# Mutating a minibinder against an MBL fold metallo-hydrolase

The binder covers a mixed surface on an MBL fold metallo-hydrolase from Chloroflexota, where acidic and aromatic loop residues lie alongside several charged side chains on helices. All complexes here are computer models, so every binding outcome is a prediction rather than a measurement.

Target sequence: MEIMWLGHAAFRLRGRGQTIYIDPVEMEYCEAKAKHLFDSPEKADIILLTHHHTDHCNLDSFKRMRTPSTVIVGPQGCREKLPAVLHEVAPGDAVTIGGTTIRAVHAYNITRQRAPGTPFHPRGSGVGYVVTVDGQTVYHAGDTEPIPEMADIGGVDVALLPVDDQYTMSPEEAMQCAVTVKAKVVIPMHYFDTSLERVLEAARATPDVQVRAMTVGDVAKL

Starting binder sequence: SEVREELREMAEEFVEEISELDDADAEAEIREEFMREFREYLKRKGITNPRARYELEDLFLEYLGNPDDEEILKRIVDLIEKNQ

This is the structural model for those sequences.
């Protein structure tokens, strides 16, 4: 299986002749590095949306890789944002499309709030995804803090974990979550201005976790 | 304020443009047009911080869906002024 980082939380997976995008959004702060990747992108067989926020669910980006046969998977909130037929999922749901198994899992904030009493990501509003192709498993956490349900994920080959320390996990929290989900490899994502240096420093406390820092447009082969 | 009035006018225009539609695809296209306009508005106001732009875009999207909510509008204005 191949994993390409498109910037921020956007990834393209390839396996068994399928092309899968997760949160395909062209983010302006990544734009100079990702422009050609969104100008004439490979068309999607599957698009996975973690939640409705504009940095994960964006109509202008979505339309570039969609075809009439593209299967679109996402939580209810994405239905109101996109003019598409949505295969709606909630945490705990699973769908199999061809040789690809997709599990929706919890992703939410516990302490980080947009306003008093209003989490950035309320429990139940968004999801993470566990994607399995040919026995290789990729966990895309979506936007989340460390949450108890991560202990039930059951081990993954690669974890794609957010590290911005404001809306999602700190680098330190992300490294502990990699241990919790039993990830062999962590690909940090969703940085904003959080530095790679801080992520690598946090990884010193979890020496059994391998950090693979990607550059936008890089391809990791499993 | 001038920012507050400009944003209210954008939302009123959005509501007017979708008011006679019964096509969710058309409404989503118009909503994205207003989001592009808002992103350009933020650039004209000198808002370049990616975290601030992320928060403002999500607040404005929420405001387009709730154009009578003066609290959302106040939060947008405050955040713009803080980041100029």
């Amino acid at each position: 299986m191949e994993i390409m980082w498109l910037g921020h939380a956007a990834f393209r997976l390839r396996g068994r002749g399928q092309t899968i995008y997760i949160d395909p959004v062209e983010m302006e702060y990544c734009e100079a590095k990702a422009k050609h990747l969104f100008d004439s992108p490979e068309k999607a067989d599957i698009i996975l949306l973690t939640h409705h926020h504009t940095d994960h669910c964006n109509l202008d980006s979505f339309k570039r890789m969609r075809t009439p046969s593209t299967v679109i998977v996402g939580p209810q909130g994405c239905r109101e944002k996109l003019p598409a037929v949505l295969h709606e999922v909630a945490p705990g749901d699973a769908v199999t499309i061809g040789g690809t198994t997709i599990r929706a899992v919890h992703a939410y904030n516990i302490t980080r709030q947009r306003a008093p009493g209003t989490p950035f990501h309320p429990r139940g509003s968004g999801v993470g995804y566990v994607v399995t192709v040919d026995g290789q498993t990729v966990y895309h956490a979506g936007d989340t803090e460390p949450i108890p349900e991560m202990a039930d994920i059951g081990g993954v080959d690669v974890a794609l974990l957010p590290v911005d320390d404001q809306y999602t996990m700190s680098p330190e929290e992300a490294m502990q979550c990699a241990v919790t989900v039993k990830a062999k490899v962590v690909i940090p994502m969703h940085y904003f201005d959080t530095s790679l240096e801080r992520v690598l420093e946090a990884a010193r406390a979890t020496p059994d976790v391998q950090v693979r820092a990607m550059t936008v447009g890089d391809v990791a082969k499993l | 304020s001038e920012v507050r009035e400009e944003l209210r006018e954008m939302a009123e225009e959005f509501v007017e443009e979708i008011s006679e539609l019964d096509d969710a695809d058309a409404e989503a296209e118009i909503r994205e047009e207003f989001m592009r306009e808002f992103r350009e508005y933020l650039k004209r106001k000198g808002i370049t911080n990616p975290r601030a732009r992320y928060e403002l875009e999500d607040l404005f999207l929420e405001y387009l869906g709730n154009p009578d909510d003066e609290e959302i509008l106040k939060r947008i204005v405050d955040l713009i002024e803080k980041n100029q």

The 84-residue binder meets the target mainly through helices 2 and 3. Each mutant is built from, and compared with, the reference: the best design so far, initially the starting binder. Mutations always refer to the binder.

## M35A/R51Y/R53K/D58Y

Q: What happens when helix 3 gains two tyrosines, alongside two milder changes?

A: The mutant ranks far worse. Binder R51 forms salt bridges with target D164 and D193 and hydrogen bonds with Q166 and T194; tyrosine still packs there but loses those links. Binder Y58 abandons target H53 and T54 for R114. Binder K53 keeps the salt bridge to target E28, while A35 loses a glancing contact. The missing polar links probably matter, though no mutation is isolated.

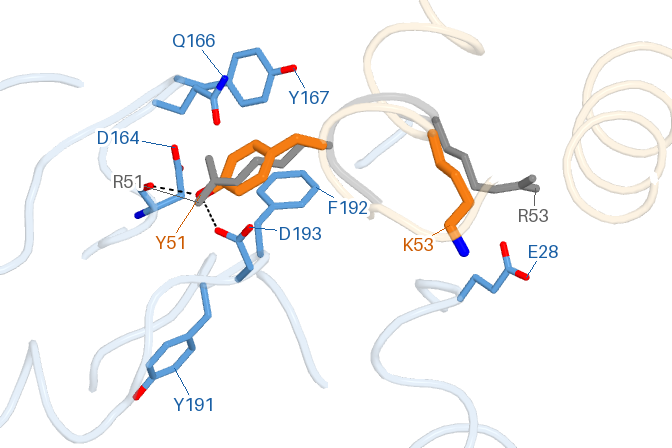
R51Y and R53K near target E28, D164 and D193, with old side chains gray, new ones orange and target residues blue. These views use one predicted model apiece and draw its polar contacts as dashes; the text follows the consensus of the predictions, so the two can differ.

## R51N/Y54N

Q: Can asparagines replace two large side chains on helix 3?

A: This is expected to be a far weaker binder. In the reference, binder R51 reaches the target's acidic loop residues, while Y54 hydrogen bonds to target H53 and rests against D55, Y167 and F192. The mutant cannot be placed confidently on the target, so there are no reliable new contacts to interpret.

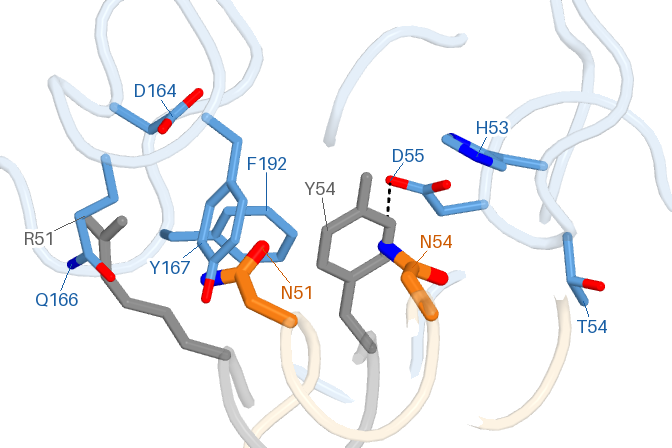
R51N and Y54N with target H53, D55, D164, Y167 and F192.

## D25E/P50E/E57Y/D58S

Q: How do polar substitutions across helices 2 and 3 fare?

A: The predicted effect is negative. Binder E25 still touches target P83, E50 adds a hydrogen bond to the target's D193 backbone, and Y57 gains one to target E28. However, binder S58 only grazes target T54, where aspartate made hydrogen bonds, and binder R51 loses contact with target Y167. Those losses may outweigh the gains.

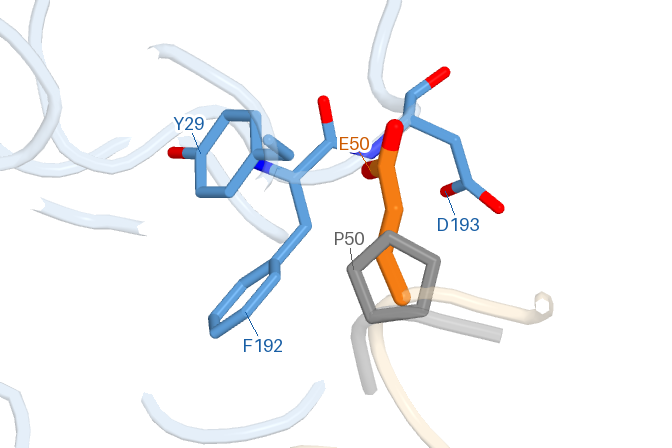
P50E beside target Y29, F192 and D193.

## R51Q

Q: Can neutral glutamine do the arginine's job on helix 3?

A: The mutation is predicted to destabilize the complex. Binder Q51 lies against target Y167, F192 and D193, but the salt bridges and the hydrogen bonds to D164, Q166 and T194 disappear. This single change suggests that the acidic site needs arginine's reach and positive charge.

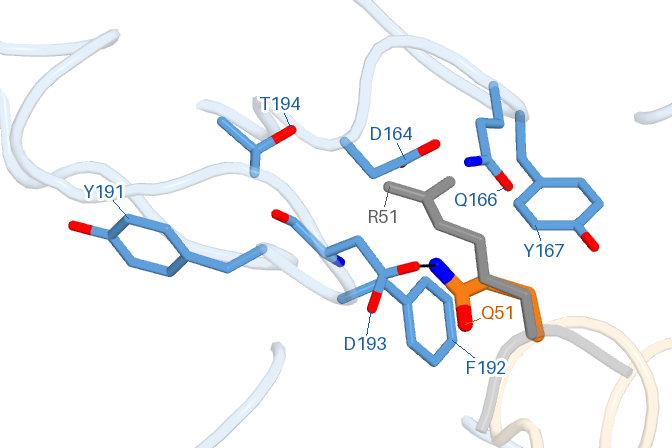
R51Q among target D164, Q166, Y167, D193 and T194.

## D58N

Q: What if this helix 3 aspartate becomes an amide?

A: The mutant ranks better and becomes the reference. Binder D58 sits close to target D55, pairing like charges. Asparagine keeps the packing on target H53 and the hydrogen bond to the T54 backbone. Relief of repulsion is the likely benefit, even though the other hydrogen bond to T54 is lost.

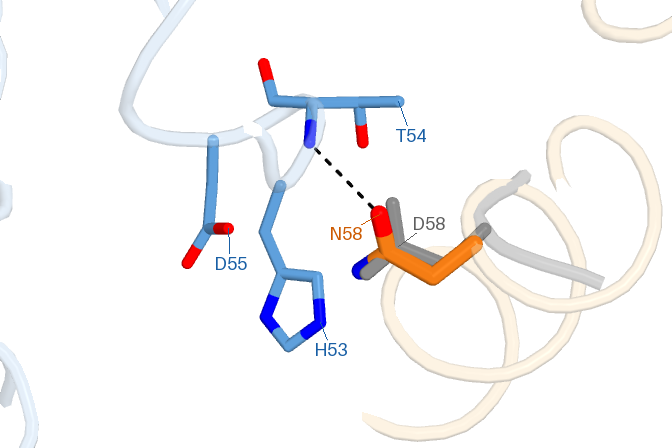
D58N next to target H53, T54 and D55.

## M35I/R36F/R53I/L61M

Q: How does an all-hydrophobic set on helices 2 and 3 compare?

A: A weaker binder is expected. Binder I35 and M61 contact the target much as their predecessors do. F36 and I53 give up the binder's salt bridges to target D60 and E28 and find no lasting replacement. Losing both charge pairs is a plausible cause.

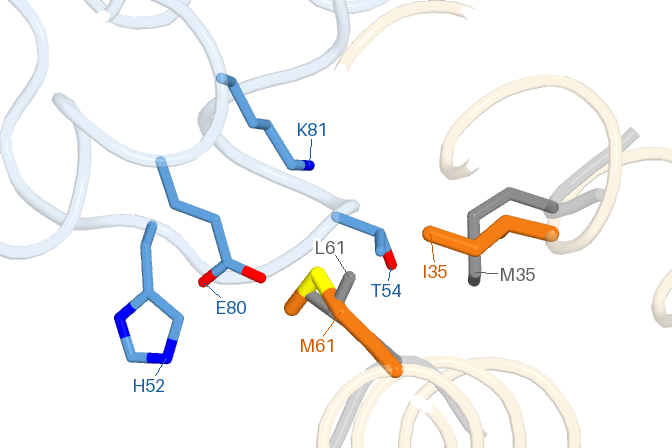
L61M and M35I near target H52, T54, E80 and K81.

## E57H

Q: What does histidine do at this position on helix 3?

A: It ranks worse. Both glutamate and histidine merely brush target T54. Elsewhere, binder E32 loses its hydrogen bond to target N58, while binder R39 gains a salt bridge to target E28. The local contacts offer no clear explanation.

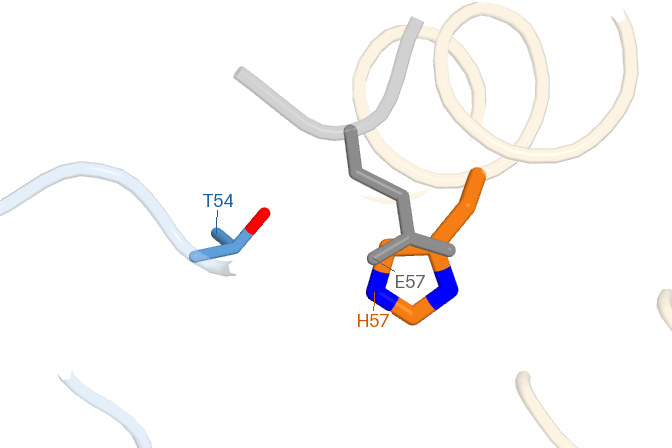
E57H beside target T54.

## Y54V/L61D

Q: What follows from shrinking a tyrosine and charging a leucine on helix 3?

A: The pair is predicted to stabilize the complex, and both mutations join the reference. Binder V54 loses the tyrosine's contact with target Y167 but still packs against D55 and F192. Binder D61 trades leucine's packing on target T54 and K81 for a salt bridge with K81. An acid suits that lysine, although either mutation could supply the gain.

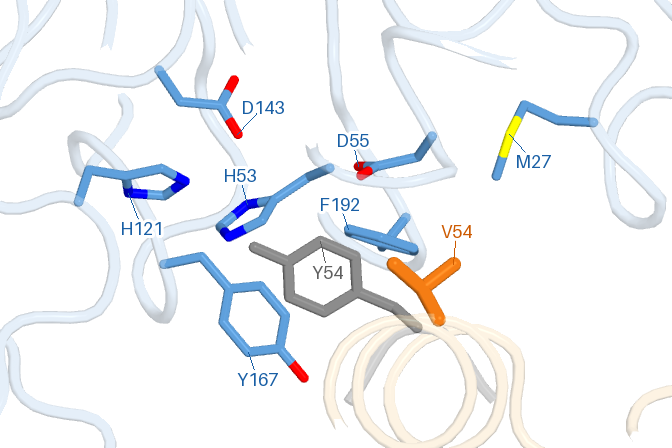
Y54V near target H53, D55, Y167 and F192.

## E32Q

Q: Does neutralizing this helix 2 glutamate matter?

A: The ranking is essentially unchanged, so the reference stays. Binder Q32 keeps the hydrogen bond to target N58 and turns a like-charge encounter with target D60 into another hydrogen bond. The contacts look more favorable, leaving the flat result unexplained.

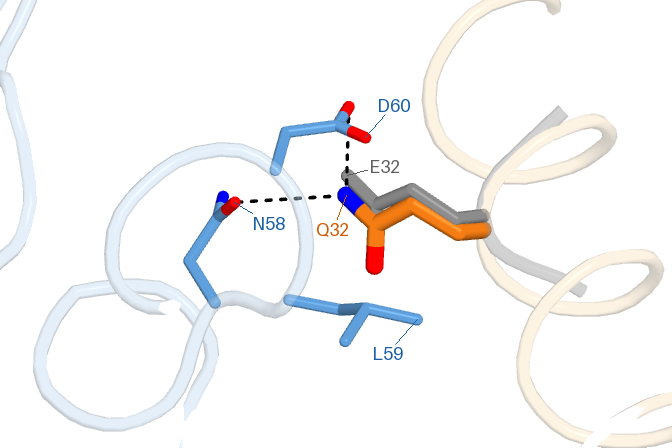
E32Q with target N58, L59 and D60.

## E32A/R36P/K43R/E62Q

Q: What happens when charged positions on helices 2 and 3 change together?

A: The predicted effect is strongly negative. Binder A32 loses the hydrogen bond to target N58, while P36 and Q62 lose salt bridges to target D60 and R114. Binder R43 still pairs with target E28. Proline may also distort helix 2, where binder E29 loses its partner, target K63.

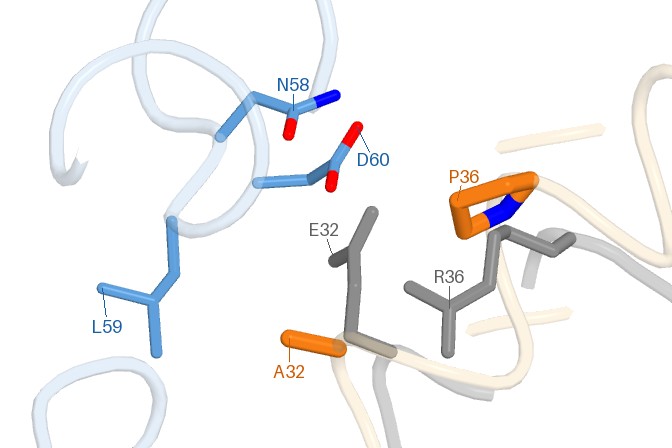
E32A and R36P facing target N58, L59 and D60.

## A24D/D25T/R39H/R51V

Q: How does valine on helix 3 fare with three helix 2 changes?

A: The combination is expected to be a weaker binder. Around target P83, binder D24 loosens its contact and T25 moves closer, while binder H39 gains a hydrogen bond to target E28. Binder V51 packs on target Q166, Y167 and F192 but cannot form arginine's salt bridges. As with R51Q, that loss is the likely problem.

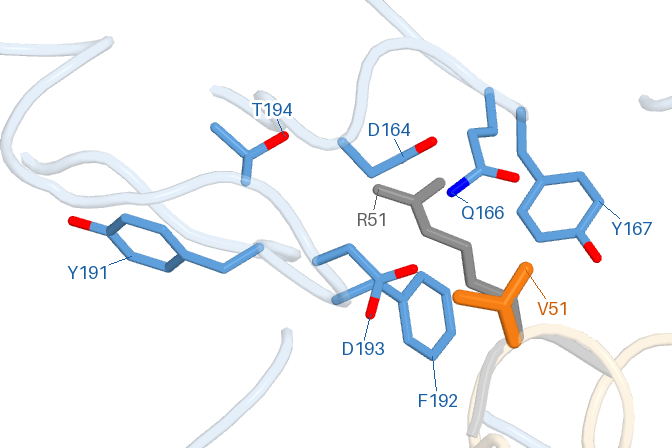
R51V amid target D164, Q166, Y167, F192 and D193.

## E32Q/P50I

Q: What does isoleucine on helix 3 add to the helix 2 glutamine?

A: The predicted effect is neutral. Binder Q32 hydrogen bonds to target D60, this time in place of target N58. Binder I50 rests on target Y29 and F192, just as proline does. Neither mutation is kept.

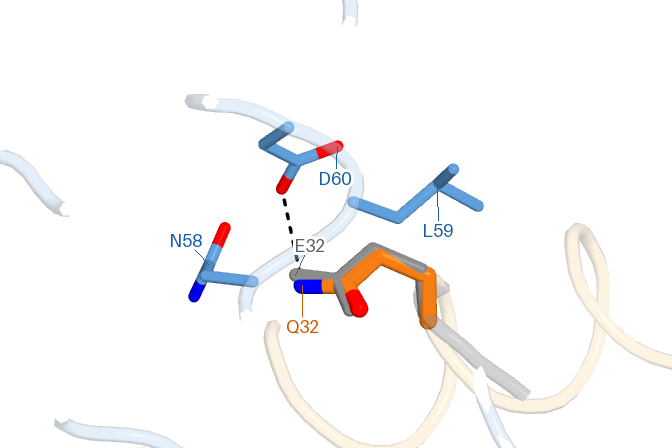
E32Q alongside target N58, L59 and D60.

## E32Y/P50V

Q: What about tyrosine and valine at those positions?

A: The mutant ranks level with the reference, which stays. Binder Y32 packs on target L59 and D60, shedding both the charge repulsion and the hydrogen bond to target N58. Binder V50 keeps proline's aromatic partners. Both positions appear fairly tolerant.

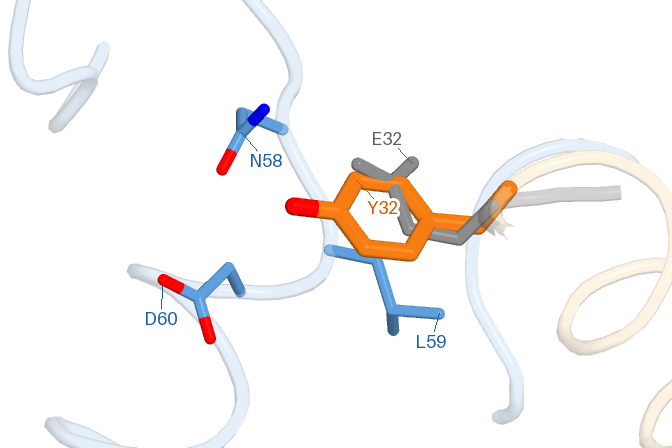
E32Y against target N58, L59 and D60.

## L59M

Q: Does a more flexible hydrophobic residue on helix 3 make a difference?

A: Predicted binding holds steady, and leucine stays. Either binder side chain lies against target R114, probably because both suit the nonpolar stretch of the arginine.

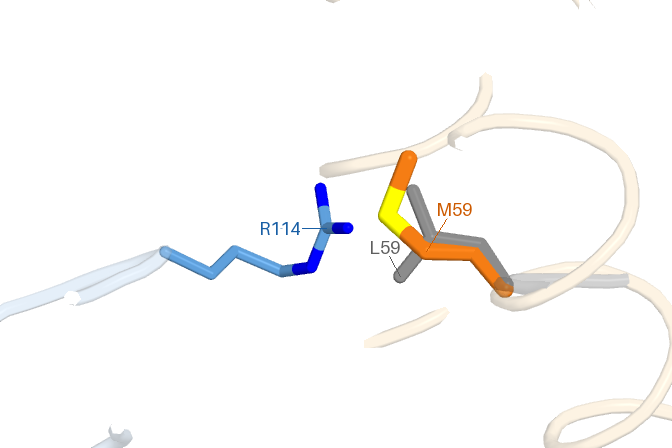
L59M beside target R114.

## I18A/P50I/E57M/R75L

Q: How do nonpolar substitutions across helices 1, 3 and 4 fare?

A: This is expected to be a stronger binder, and all four mutations enter the reference. Binder R75, on helix 4, sits near the equally positive target R114; leucine removes that repulsion and packs on R114 and A115. Binder I50 extends its packing to target D193, M57 loosens contact with target T54, and position 18 stays off the interface. R75L offers the clearest chemical rationale, but is not tested alone.

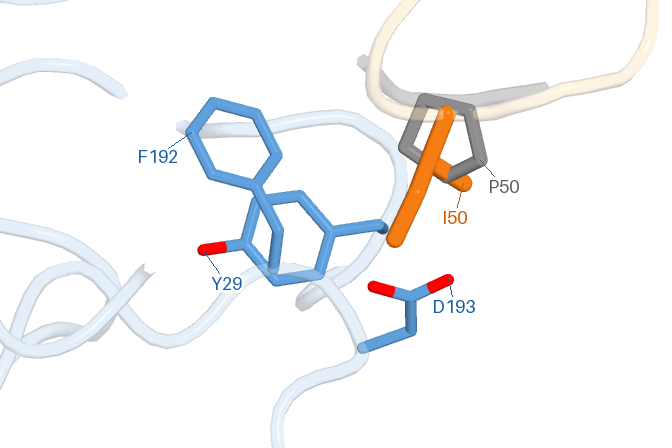
P50I with target Y29, F192 and D193.

## D25F/E29Y/M35Y/R36N

Q: What do aromatic rings and an asparagine do on helix 2?

A: The mutant ranks about the same and is not adopted. Binder F25 packs on target P83 and A84, Y29 on target L59 and P83, and Y35 on target T54. Meanwhile, the salt bridges from binder positions 29 and 36 to target K63 and D60 vanish. Added packing may offset the lost charge pairs.

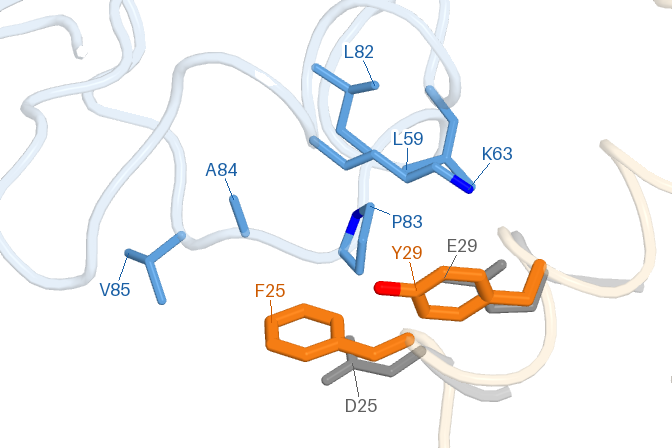
D25F and E29Y near target L59, K63, P83 and A84.

## What this target wants

The best design carries I18A/P50I/Y54V/E57M/D58N/L61D/R75L. It ranks far better than the start, with a confidently modeled interface.

Final binder sequence: SEVREELREMAEEFVEEASELDDADAEAEIREEFMREFREYLKRKGITNIRARVELMNLFDEYLGNPDDEEILKLIVDLIEKNQ

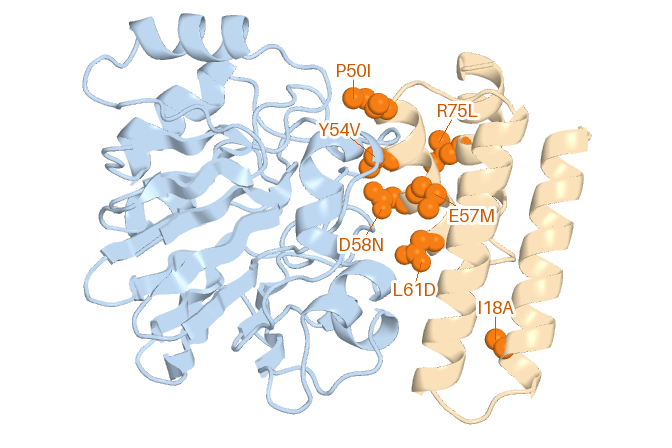
The whole final complex, with the target pale blue, the binder pale orange and side chains that differ from the start as orange spheres.

The predictions favor an interface centered on helix 3, with binder R51 engaging target D164 and D193. Every mutant that replaces it ranks worse. At binder position 58, they favor a neutral amide that hydrogen bonds to target T54 without repelling D55.

With less certainty about individual contributions, they favor nonpolar binder residues at 50 and 54 against target F192, and at 59 and 75 against target R114. Around these, binder R53 pairs with target E28, and binder D61 and E62 pair with target K81 and R114.

Helix 2 appears more forgiving, accepting glutamine or tyrosine at 32 and aromatic packing in exchange for salt bridges. The predictions argue against removing charge pairs without compensation, and probably against placing an acid beside target D55, a base beside target R114 or a proline within helix 2.